The target is methylated-DNA--[protein]-cysteine S-methyltransferase from Alphaproteobacteria: MSKTFLTLFDTALGRCGIAWGGNGILSANFPEDNDDRTRQQLRRRAPEAQETDDIPPRIAAVIAAIQALMEGASEDLRDAELDMTGLGDFEQQLYGLSRQIGPGETRSYGDLARDLGDVAFSQRVGQALGRNPFPIIVPCHRVIGANGQMTGFSAPGGVETKRQLLKIEGAIERDLFDLMG

The starting design is a 68-residue minibinder: SRRILREMLEILLEALALFPEYLRQAAERFPNPAADPGAFARFRREYQARKQGYRERYQAKEREYLAQ

Predicted structure:
């Protein structure tokens, strides 16, 4: 009975998606290989989501903030209403901490693990951020390895998307390899 | 010290040589990227992954240089 919805929207990084229901945002997604794949990913937490052009004001505001952030604005998405139903306590605590990392800032996996109670959680932190159902809004891209390393996950495209966002946000500097396309 | 800097330059030159190859293959294999956007996206990601490999090698040498 609780209706769920999704929509796709254009950004500087391509066509993203967002899904929501009565208790808030259920998922967000970076562009996949195509729009159908993006819809598929959104539906993992909203399997019955109906695609709609009738966007509630709160969702429209989040979309606009994502679009602006990807154009270089310092948008704060901390107030977006997220439906964390079905997520474990560790994930909810981690995503809450991660949401406090502002644009232009980064934190390490170890620093977040320490805040969660033990630096030994660093690998668990990485795994939970890899399962983040709200990328962009919960800014998993702002969590990087020690010394600025982004090689904790061998995910083609994922590292490059992460690097693009961090450059847009001013969190990392352009380097010589950015001159090569 | 100068050896390490030379090795860093060599990594940059190898990575730079990758870009004309990427452009040539893009033009040959994807004259219309919109015809198969998924395949083109994968092709671009493969290039970016190779470039990232050189970046990581360069950064490792840079750390070696700074540690001496």
């Amino acid at each position: 009975m609780s209706k769920t919805f999704l929509t796709l929207f254009d950004t500087a990084l391509g066509r993203c998606g967002i899904a929501w229901g009565g208790n808030g945002i259920l998922s967000a997604n970076f562009p996949e290989d195509n729009d159908d794949r993006t819809r598929q990913q959104l539906r993992r937490r909203a399997p019955e989501a109906q695609e709609t052009d009738d966007i509630p004001p709160r969702i429209a505001a989040v979309i606009a903030a994502i679009q602006a952030l990807m154009e270089g604005a310092s948008e704060d998405l901390r107030d977006a209403e997220l439906d964390m139903t079905g997520l474990g306590d560790f994930e909810q605590q981690l995503y809450g901490l991660s949401r406090q990392i502002g644009p232009g800032e980064t934190r390490s996996y170890g620093d977040l693990a320490r805040d969660l109670g033990d630096v030994a959680f660093s690998q668990r932190v990485g795994q939970a951020l890899g399962r983040n159902p709200f990328p962009i809004i919960v800014p998993c891209h702002r969590v990087i390895g020690a010394n600025g390393q982004m090689t904790g996950f061998s995910a083609p495209g994922g590292v490059e998307t992460k690097r693009q966002l961090l450059k847009i946000e001013g969190a990392i500097e352009r380097d010589l390899f950015d001159l090569m396309g | 010290s100068r050896r390490i800097l030379r090795e860093m330059l060599e990594i940059l030159l190898e990575a730079l040589a990758l870009f004309p190859e990427y452009l040539r293959q893009a033009a040959e294999r994807f004259p219309n990227p919109a015809a198969d956007p998924g395949a083109f996206a994968r092709f671009r990601r493969e290039y970016q992954a190779r470039k990232q490999g050189y970046r990581e090698r360069y950064q490792a040498k840079e750390r070696e240089y700074l540690a001496q």

The site centers on the target's C-terminal tail, where hydrophobic Leu176, Phe177 and Met180 lie among acidic Asp175 and Asp178, ending at Gly181. The binder's first helix rests against this tail. Its second helix meets the tail too, and extends to target Val159, Glu160 and Asp33.

Every structure and outcome here reflects a computational model's view of the interface, with nothing measured in a laboratory. Each trial mutates the best design so far, called the reference, and is compared with it.

## Trial 1

What happens when the binder's second helix takes p.Tyr47Trp, p.Lys51Glu and p.Tyr54Trp together?

Prediction: The variant ranks far worse. Binder Tyr47 and Lys51 ordinarily hydrogen-bond to the backbone of the target's tail, while Tyr54 only grazes it. The variant cannot be placed reliably. Glutamate cannot donate lysine's hydrogen bonds, a plausible cost, but no single mutation can be blamed.

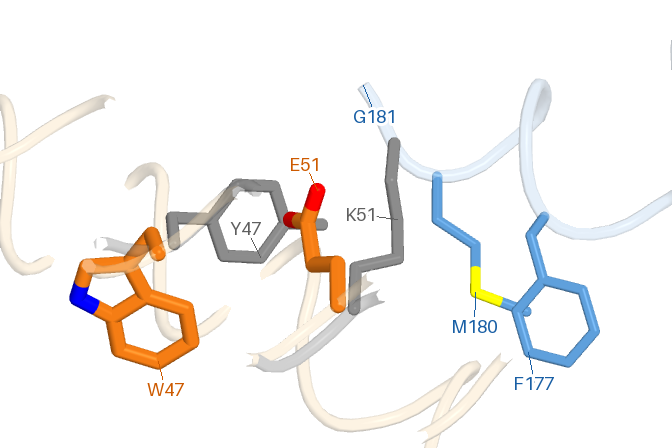
Binder p.Lys51Glu and p.Tyr47Trp are overlaid on the reference pose near target Phe177, Met180 and Gly181, with old side chains gray, new ones orange and target residues blue. Throughout, dashed lines are the polar contacts of just the one model drawn; a bond that most other predictions lack is treated as absent in the text.

## Trial 2

How does the same helix fare with p.Pro37Lys, p.Arg55Trp and p.Gln59Lys?

Prediction: Computed binding goes down sharply. In the reference, binder Arg55 forms salt bridges with target Glu160, Asp175 and Asp178, whereas Pro37 and Gln59 make little or no contact. Losing that charge pairing may explain the drop, though the mutations come together and the new pose is uncertain.

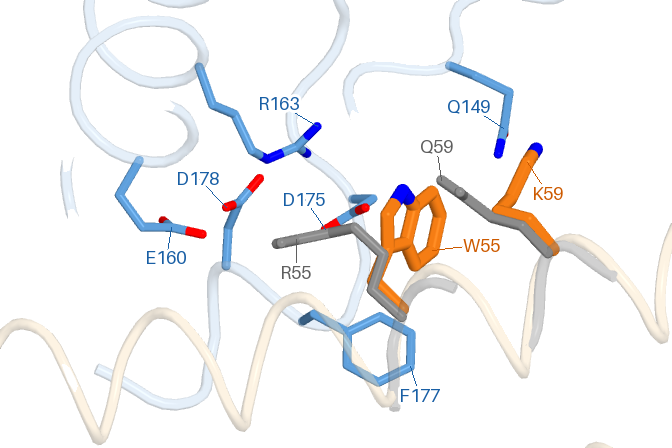
Binder p.Arg55Trp and p.Gln59Lys are overlaid on the reference pose near target Glu160, Asp175, Phe177 and Asp178.

## Trial 3

What follows from p.Tyr47Phe, which removes a hydroxyl from the second helix?

Prediction: The mutation is computed to be unfavorable. Binder Tyr47 hydrogen-bonds to the backbone of target Met180. Phenylalanine keeps the ring but cannot make that bond, and no dependable pose emerges, suggesting that the hydroxyl helps hold the tail.

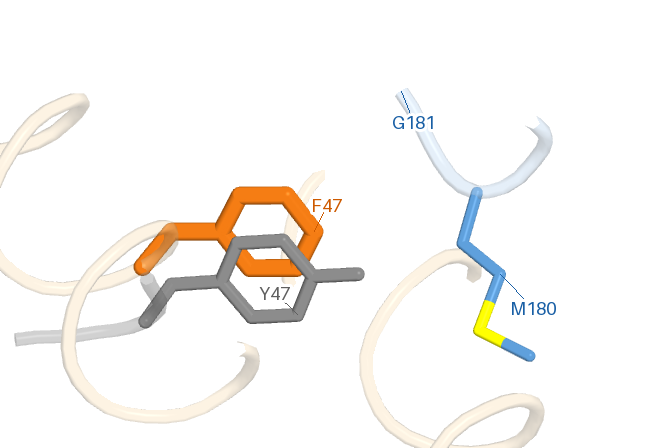
Binder p.Tyr47Phe is shown beside target Met180 and Gly181.

## Trial 4

What does an added negative charge, p.Ala49Glu, do on the second helix?

Prediction: It is predicted to be tolerated, ranking about the same, and is not carried forward. Neither side chain touches the target consistently. Binder Arg55 loses its salt bridge to target Glu160 at no evident net cost.

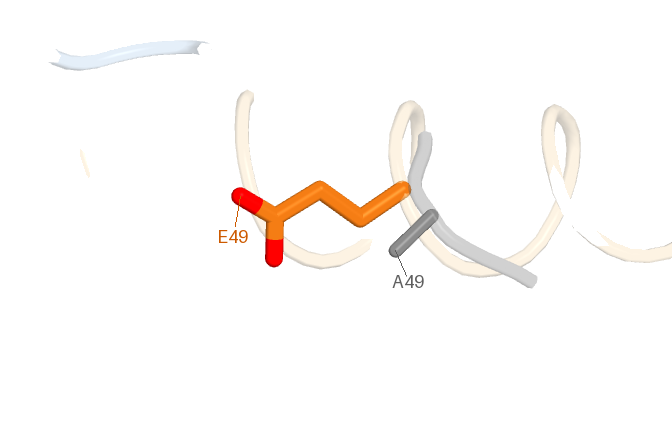
Binder p.Ala49Glu is shown with no target residue close enough to draw.

## Trial 5

How does the first helix respond to p.Leu12Lys?

Prediction: Computed binding goes down. Binder Leu12 nestles against target Leu176 and Phe177, and with lysine the binder's placement becomes uncertain. A charged group probably suits this oily patch poorly, since burying it means stripping away water.

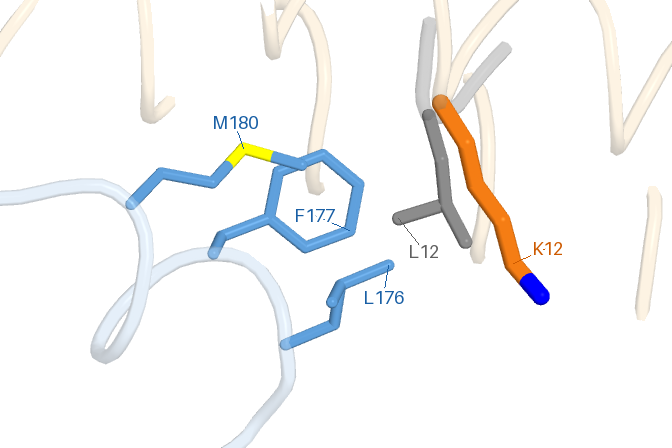
Binder p.Leu12Lys is shown with target Leu176, Phe177 and Met180.

## Trial 6

What comes of reversing a charge on the second helix with p.Arg55Glu?

Prediction: The reversal is predicted to be severely damaging. Binder Arg55 pairs with the target's acidic residues and lies against target Phe177. Glutamate yields no reliable pose, plausibly because it turns attraction into repulsion.

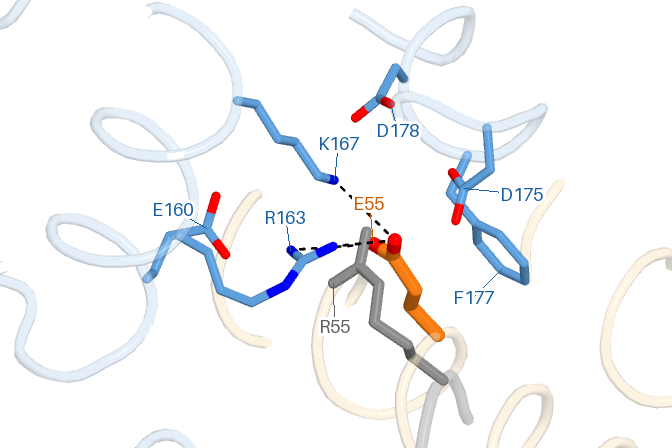
Binder p.Arg55Glu is shown among target Glu160, Arg163, Asp175, Phe177 and Asp178.

## Trial 7

And a neutral, polar side chain there, p.Arg55Gln?

Prediction: This ranks worse, so the starting design remains the reference. Glutamine can hydrogen-bond but cannot replace arginine's salt bridges, and the pose is again unsettled. The smaller penalty than with glutamate fits a site that prefers positive charge.

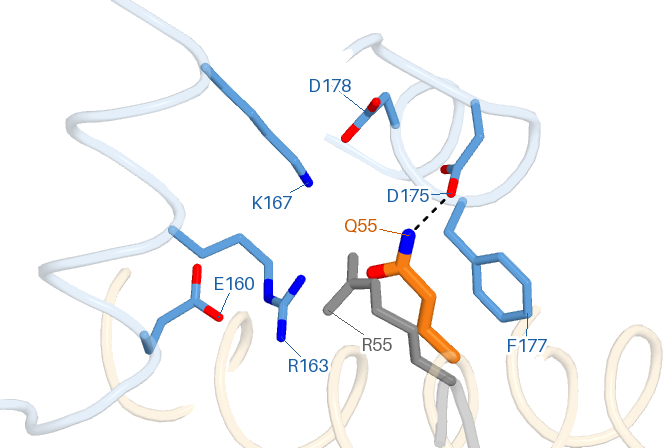
Binder p.Arg55Gln is shown among target Glu160, Arg163, Asp175, Phe177 and Asp178.

## Trial 8

What is the joint effect of p.Gln48Asp, p.Gly53Ala and p.Leu66Glu along the second helix?

Prediction: The set is computed to be favorable, and all three enter the reference. Binder Asp48 still lies against target Glu160, now with like charges close together, and gives up glutamine's hydrogen bond to the backbone of target Gly181. Binder Arg44 gains such a bond, while Lys51 loses its bond to target Phe177.

Binder positions 53 and 66 have no lasting contact before or after. Alanine may steady the helix better than glycine, but the contacts do not explain the gain, and no mutation can be credited alone.

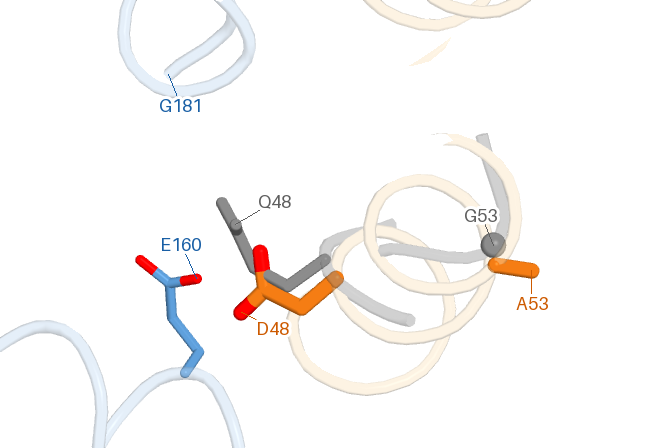
Binder p.Gln48Asp and p.Gly53Ala are shown with target Glu160 and Gly181.

## Trial 9

What does a smaller ring, p.Tyr54His, do on the second helix?

Prediction: Computed binding is essentially unchanged, and the reference keeps tyrosine. Either ring only brushes target Phe177, suggesting a peripheral position. Binder Tyr47 shifts its backbone hydrogen bond from target Met180 to Gly181.

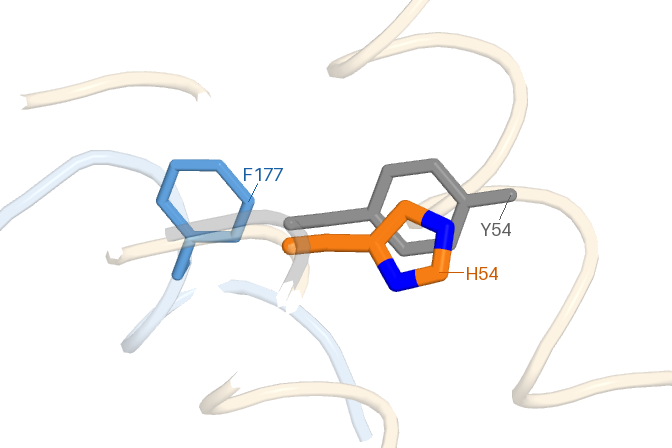
Binder p.Tyr54His is shown beside target Phe177.

## Trial 10

How does an exchange of hydrophobic residues on the first helix, p.Phe19Leu, turn out?

Prediction: The variant ranks worse. Binder Phe19 covers target Met180 and Gly181, while leucine reaches only Met180. Contacts from binder Lys51 and Tyr54 to target Phe177 also rearrange. The broader aromatic ring seems to fit the tail's end better.

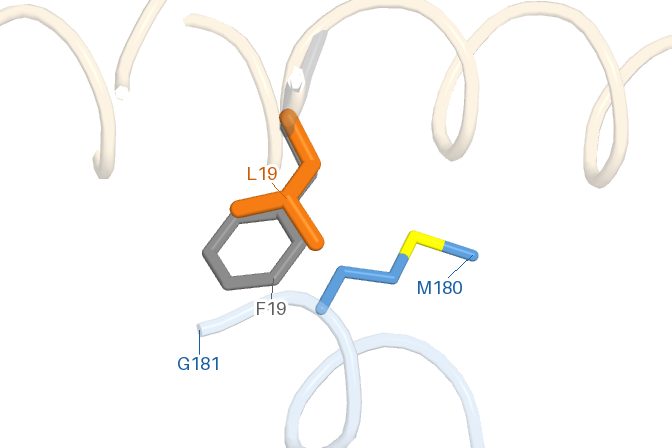
Binder p.Phe19Leu is shown near target Met180 and Gly181, with the old binder overlaid on the new pose.

## Trial 11

What if both helices change, through p.Leu12Arg, p.Phe19His and p.Arg45Tyr?

Prediction: The combination is computed to be strongly unfavorable. In the reference, binder Leu12 and Phe19 press against the tail and Arg45 forms a salt bridge with target Asp33. The variant has no trustworthy placement. A charge at position 12 echoes trial 5, but the individual effects cannot be separated.

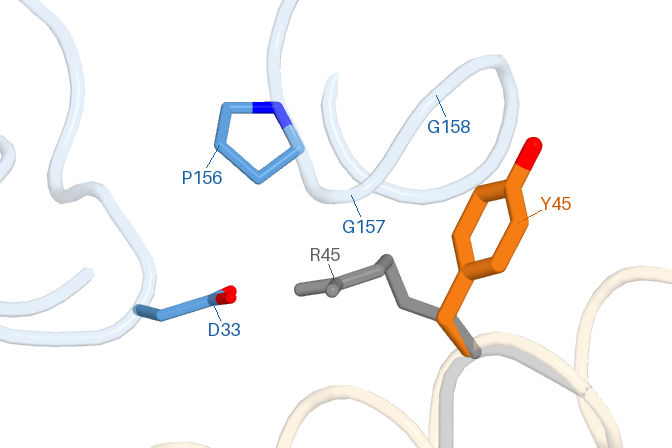
Binder p.Arg45Tyr is overlaid on the reference pose near target Asp33, Pro156, Gly157 and Gly158.

## Trial 12

Farther along the second helix, what does p.Gln59Glu do?

Prediction: Computed binding goes down. Binder Gln59 only skims target Asp175, yet glutamate leaves the pose in doubt. The side chains are similar in shape, so repulsion from the acidic tail is a reasonable inference.

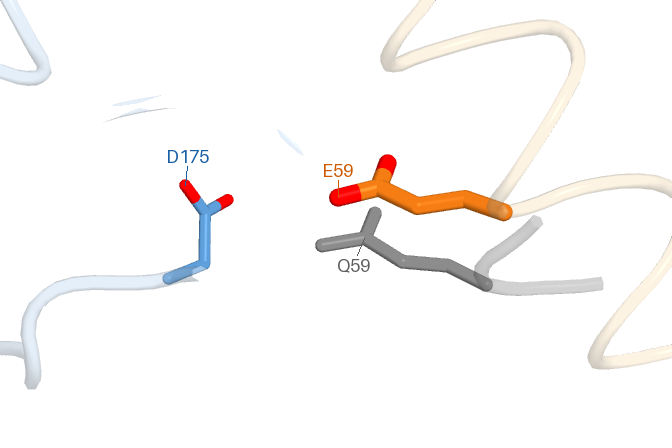
Binder p.Gln59Glu is shown beside target Asp175.

## Trial 13

What about a larger ring next door, p.Tyr58Trp?

Prediction: It is predicted to be damaging. Both rings lean on target Phe177, and binder Tyr54 now does too. On the first helix, however, Leu12 loses contact with target Leu176, Ala15 with target Phe177, and Phe19 with target Gly181. The extra bulk may nudge the tail away from that helix.

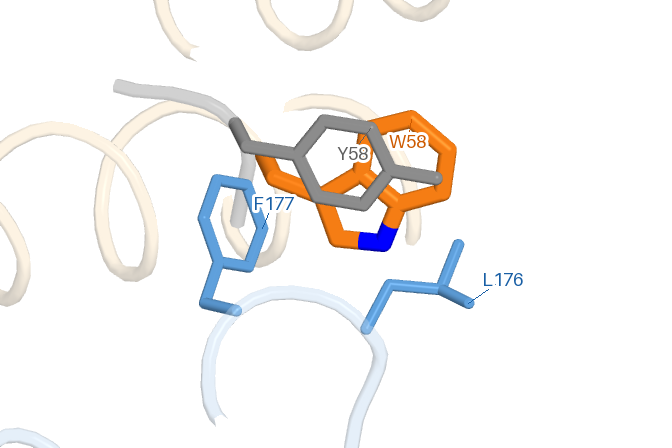
Binder p.Tyr58Trp is shown with target Leu176 and Phe177.

## Trial 14

How does p.Ala49Glu fare in a reference carrying the mutations of trial 8?

Prediction: It ranks better and joins the reference. Where alanine has no consistent contact, binder Glu49 lightly touches target Thr151, Gly152 and Val159, while binder Arg45 stops resting on target Gly157. The added reach may help, though these contacts are faint. Set beside trial 4, the result suggests that a mutation's value depends on the surrounding sequence.

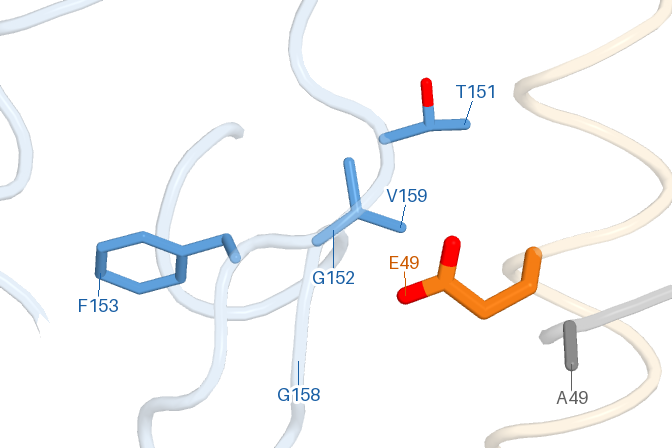
Binder p.Ala49Glu is shown with target Thr151, Gly152, Phe153, Gly158 and Val159.

## Trial 15

What does a hydrophobic replacement, p.Arg55Leu, bring to the second helix?

Prediction: Computed binding goes down steeply. In this reference, binder Arg55 bridges to target Asp175 and Asp178 and lies along target Arg163 and Phe177. Leucine gives no credible pose. Together with the glutamate and glutamine results, this points to a need for arginine's charge and reach, despite the like charge on target Arg163.

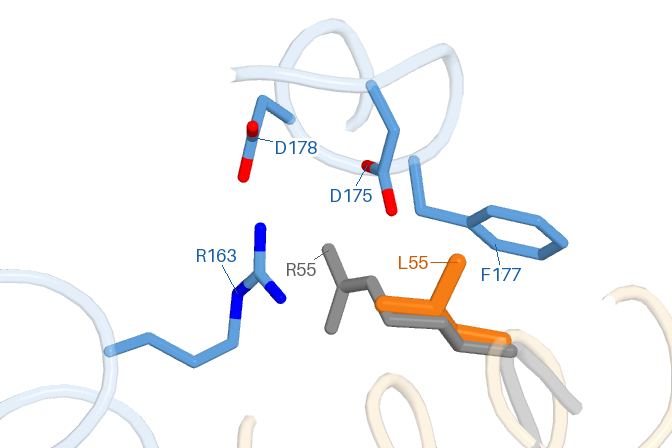
Binder p.Arg55Leu is overlaid on the reference pose near target Arg163, Asp175, Phe177 and Asp178.

## Trial 16

How does p.Tyr47Phe fare in the current reference?

Prediction: It ranks far worse. Binder Tyr47's hydrogen bond to the backbone of target Met180 gives way to a glancing touch on Met180 and Gly181. A new contact between binder Arg42 and target Asp33 does not compensate. The hydroxyl appears to matter in both backgrounds.

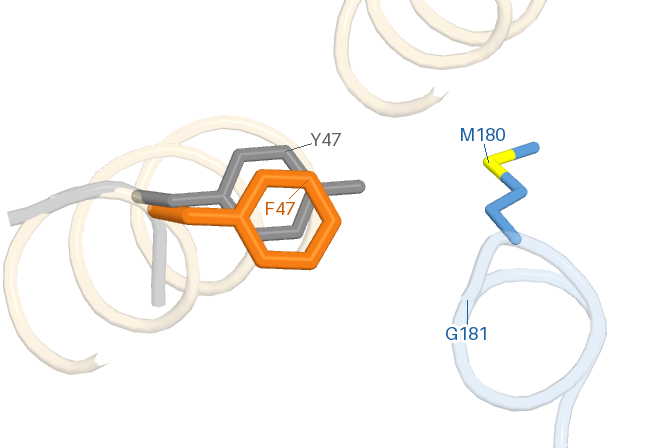
Binder p.Tyr47Phe is shown near target Met180 and Gly181, with the old binder overlaid on the new pose.

## Trial 17

One helical turn earlier, what does p.Phe43Leu do?

Prediction: It is predicted to be advantageous and enters the reference. Neither side chain holds a contact with the target, so the effect is probably indirect. Binder Tyr47 now lies against target Gly181 and hydrogen-bonds to its backbone, and binder Gln52 meets target Met150, although binder Phe19 leaves target Met180. The smaller residue may let the helices settle differently.

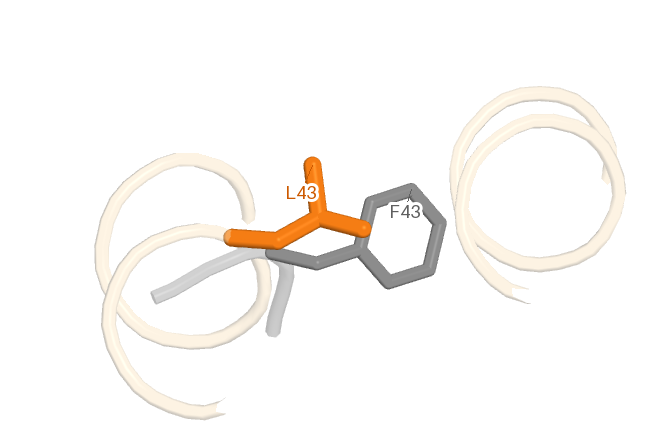
Binder p.Phe43Leu is shown with no target residue close enough to draw.

## Trial 18

What results from p.Gly38Arg, p.Lys51Phe and p.Tyr54Phe on the second helix?

Prediction: The set is computed to be highly unfavorable. Binder Lys51 hydrogen-bonds to the backbone of target Phe177, Met180 and Gly181, whereas binder Gly38 and Tyr54 hardly reach the target. The variant cannot be positioned with confidence. Phenylalanine's side chain cannot donate hydrogen bonds, making position 51 a likely contributor, though it is never mutated alone.

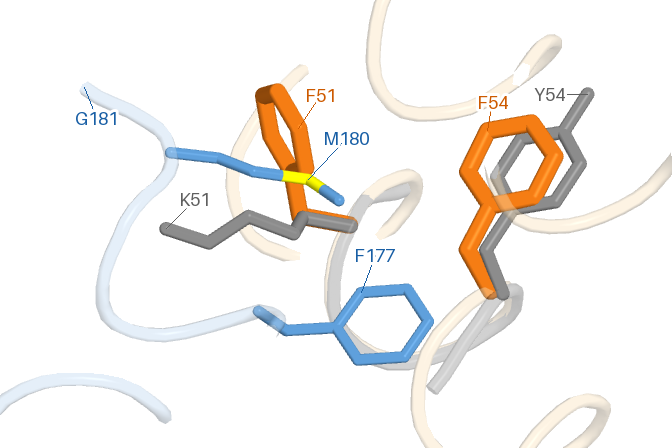
Binder p.Lys51Phe and p.Tyr54Phe are overlaid on the reference pose near target Phe177, Met180 and Gly181.

## What this target wants

The best design overall comes from trial 17: SRRILREMLEILLEALALFPEYLRQAAERFPNPAADPGAFARLRREYDERKQAYRERYQAKEREYEAQ

It carries p.Phe43Leu, p.Gln48Asp, p.Ala49Glu, p.Gly53Ala and p.Leu66Glu, ranks far better than the start, and has a confidently predicted interface.

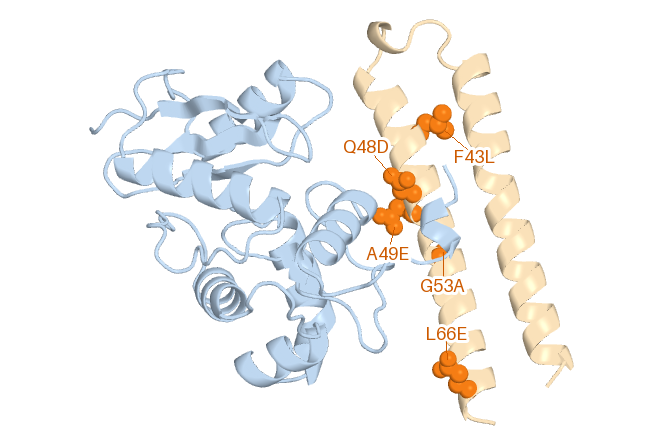
The whole final complex is shown with the target pale blue, the binder pale orange and side chains that differ from the start as orange spheres.

The predictions favor a binder that grips the target's tail in three ways. Hydrophobic and aromatic side chains at binder Leu12, Ala15, Leu16, Phe19 and Tyr58 cover target Phe177, Met180 and Gly181. Hydrogen-bond donors at binder Arg44, Tyr47 and Lys51 hold the tail's backbone. Long, positive Arg55 pairs with target Asp175 and Asp178. Beyond the tail, binder Gln52, Glu56 and Arg63 meet the target loop spanning Asn147 to Thr151, though no trial tests them.

The predictions disfavor replacing binder Arg55, removing the hydroxyl of Tyr47, placing positive charge at position 12 or acid at 59, trimming Phe19 to leucine, and enlarging Tyr58 to tryptophan. They favor keeping these central side chains and adjusting their surroundings, as with leucine at 43 and, in a suitable background, glutamate at 49.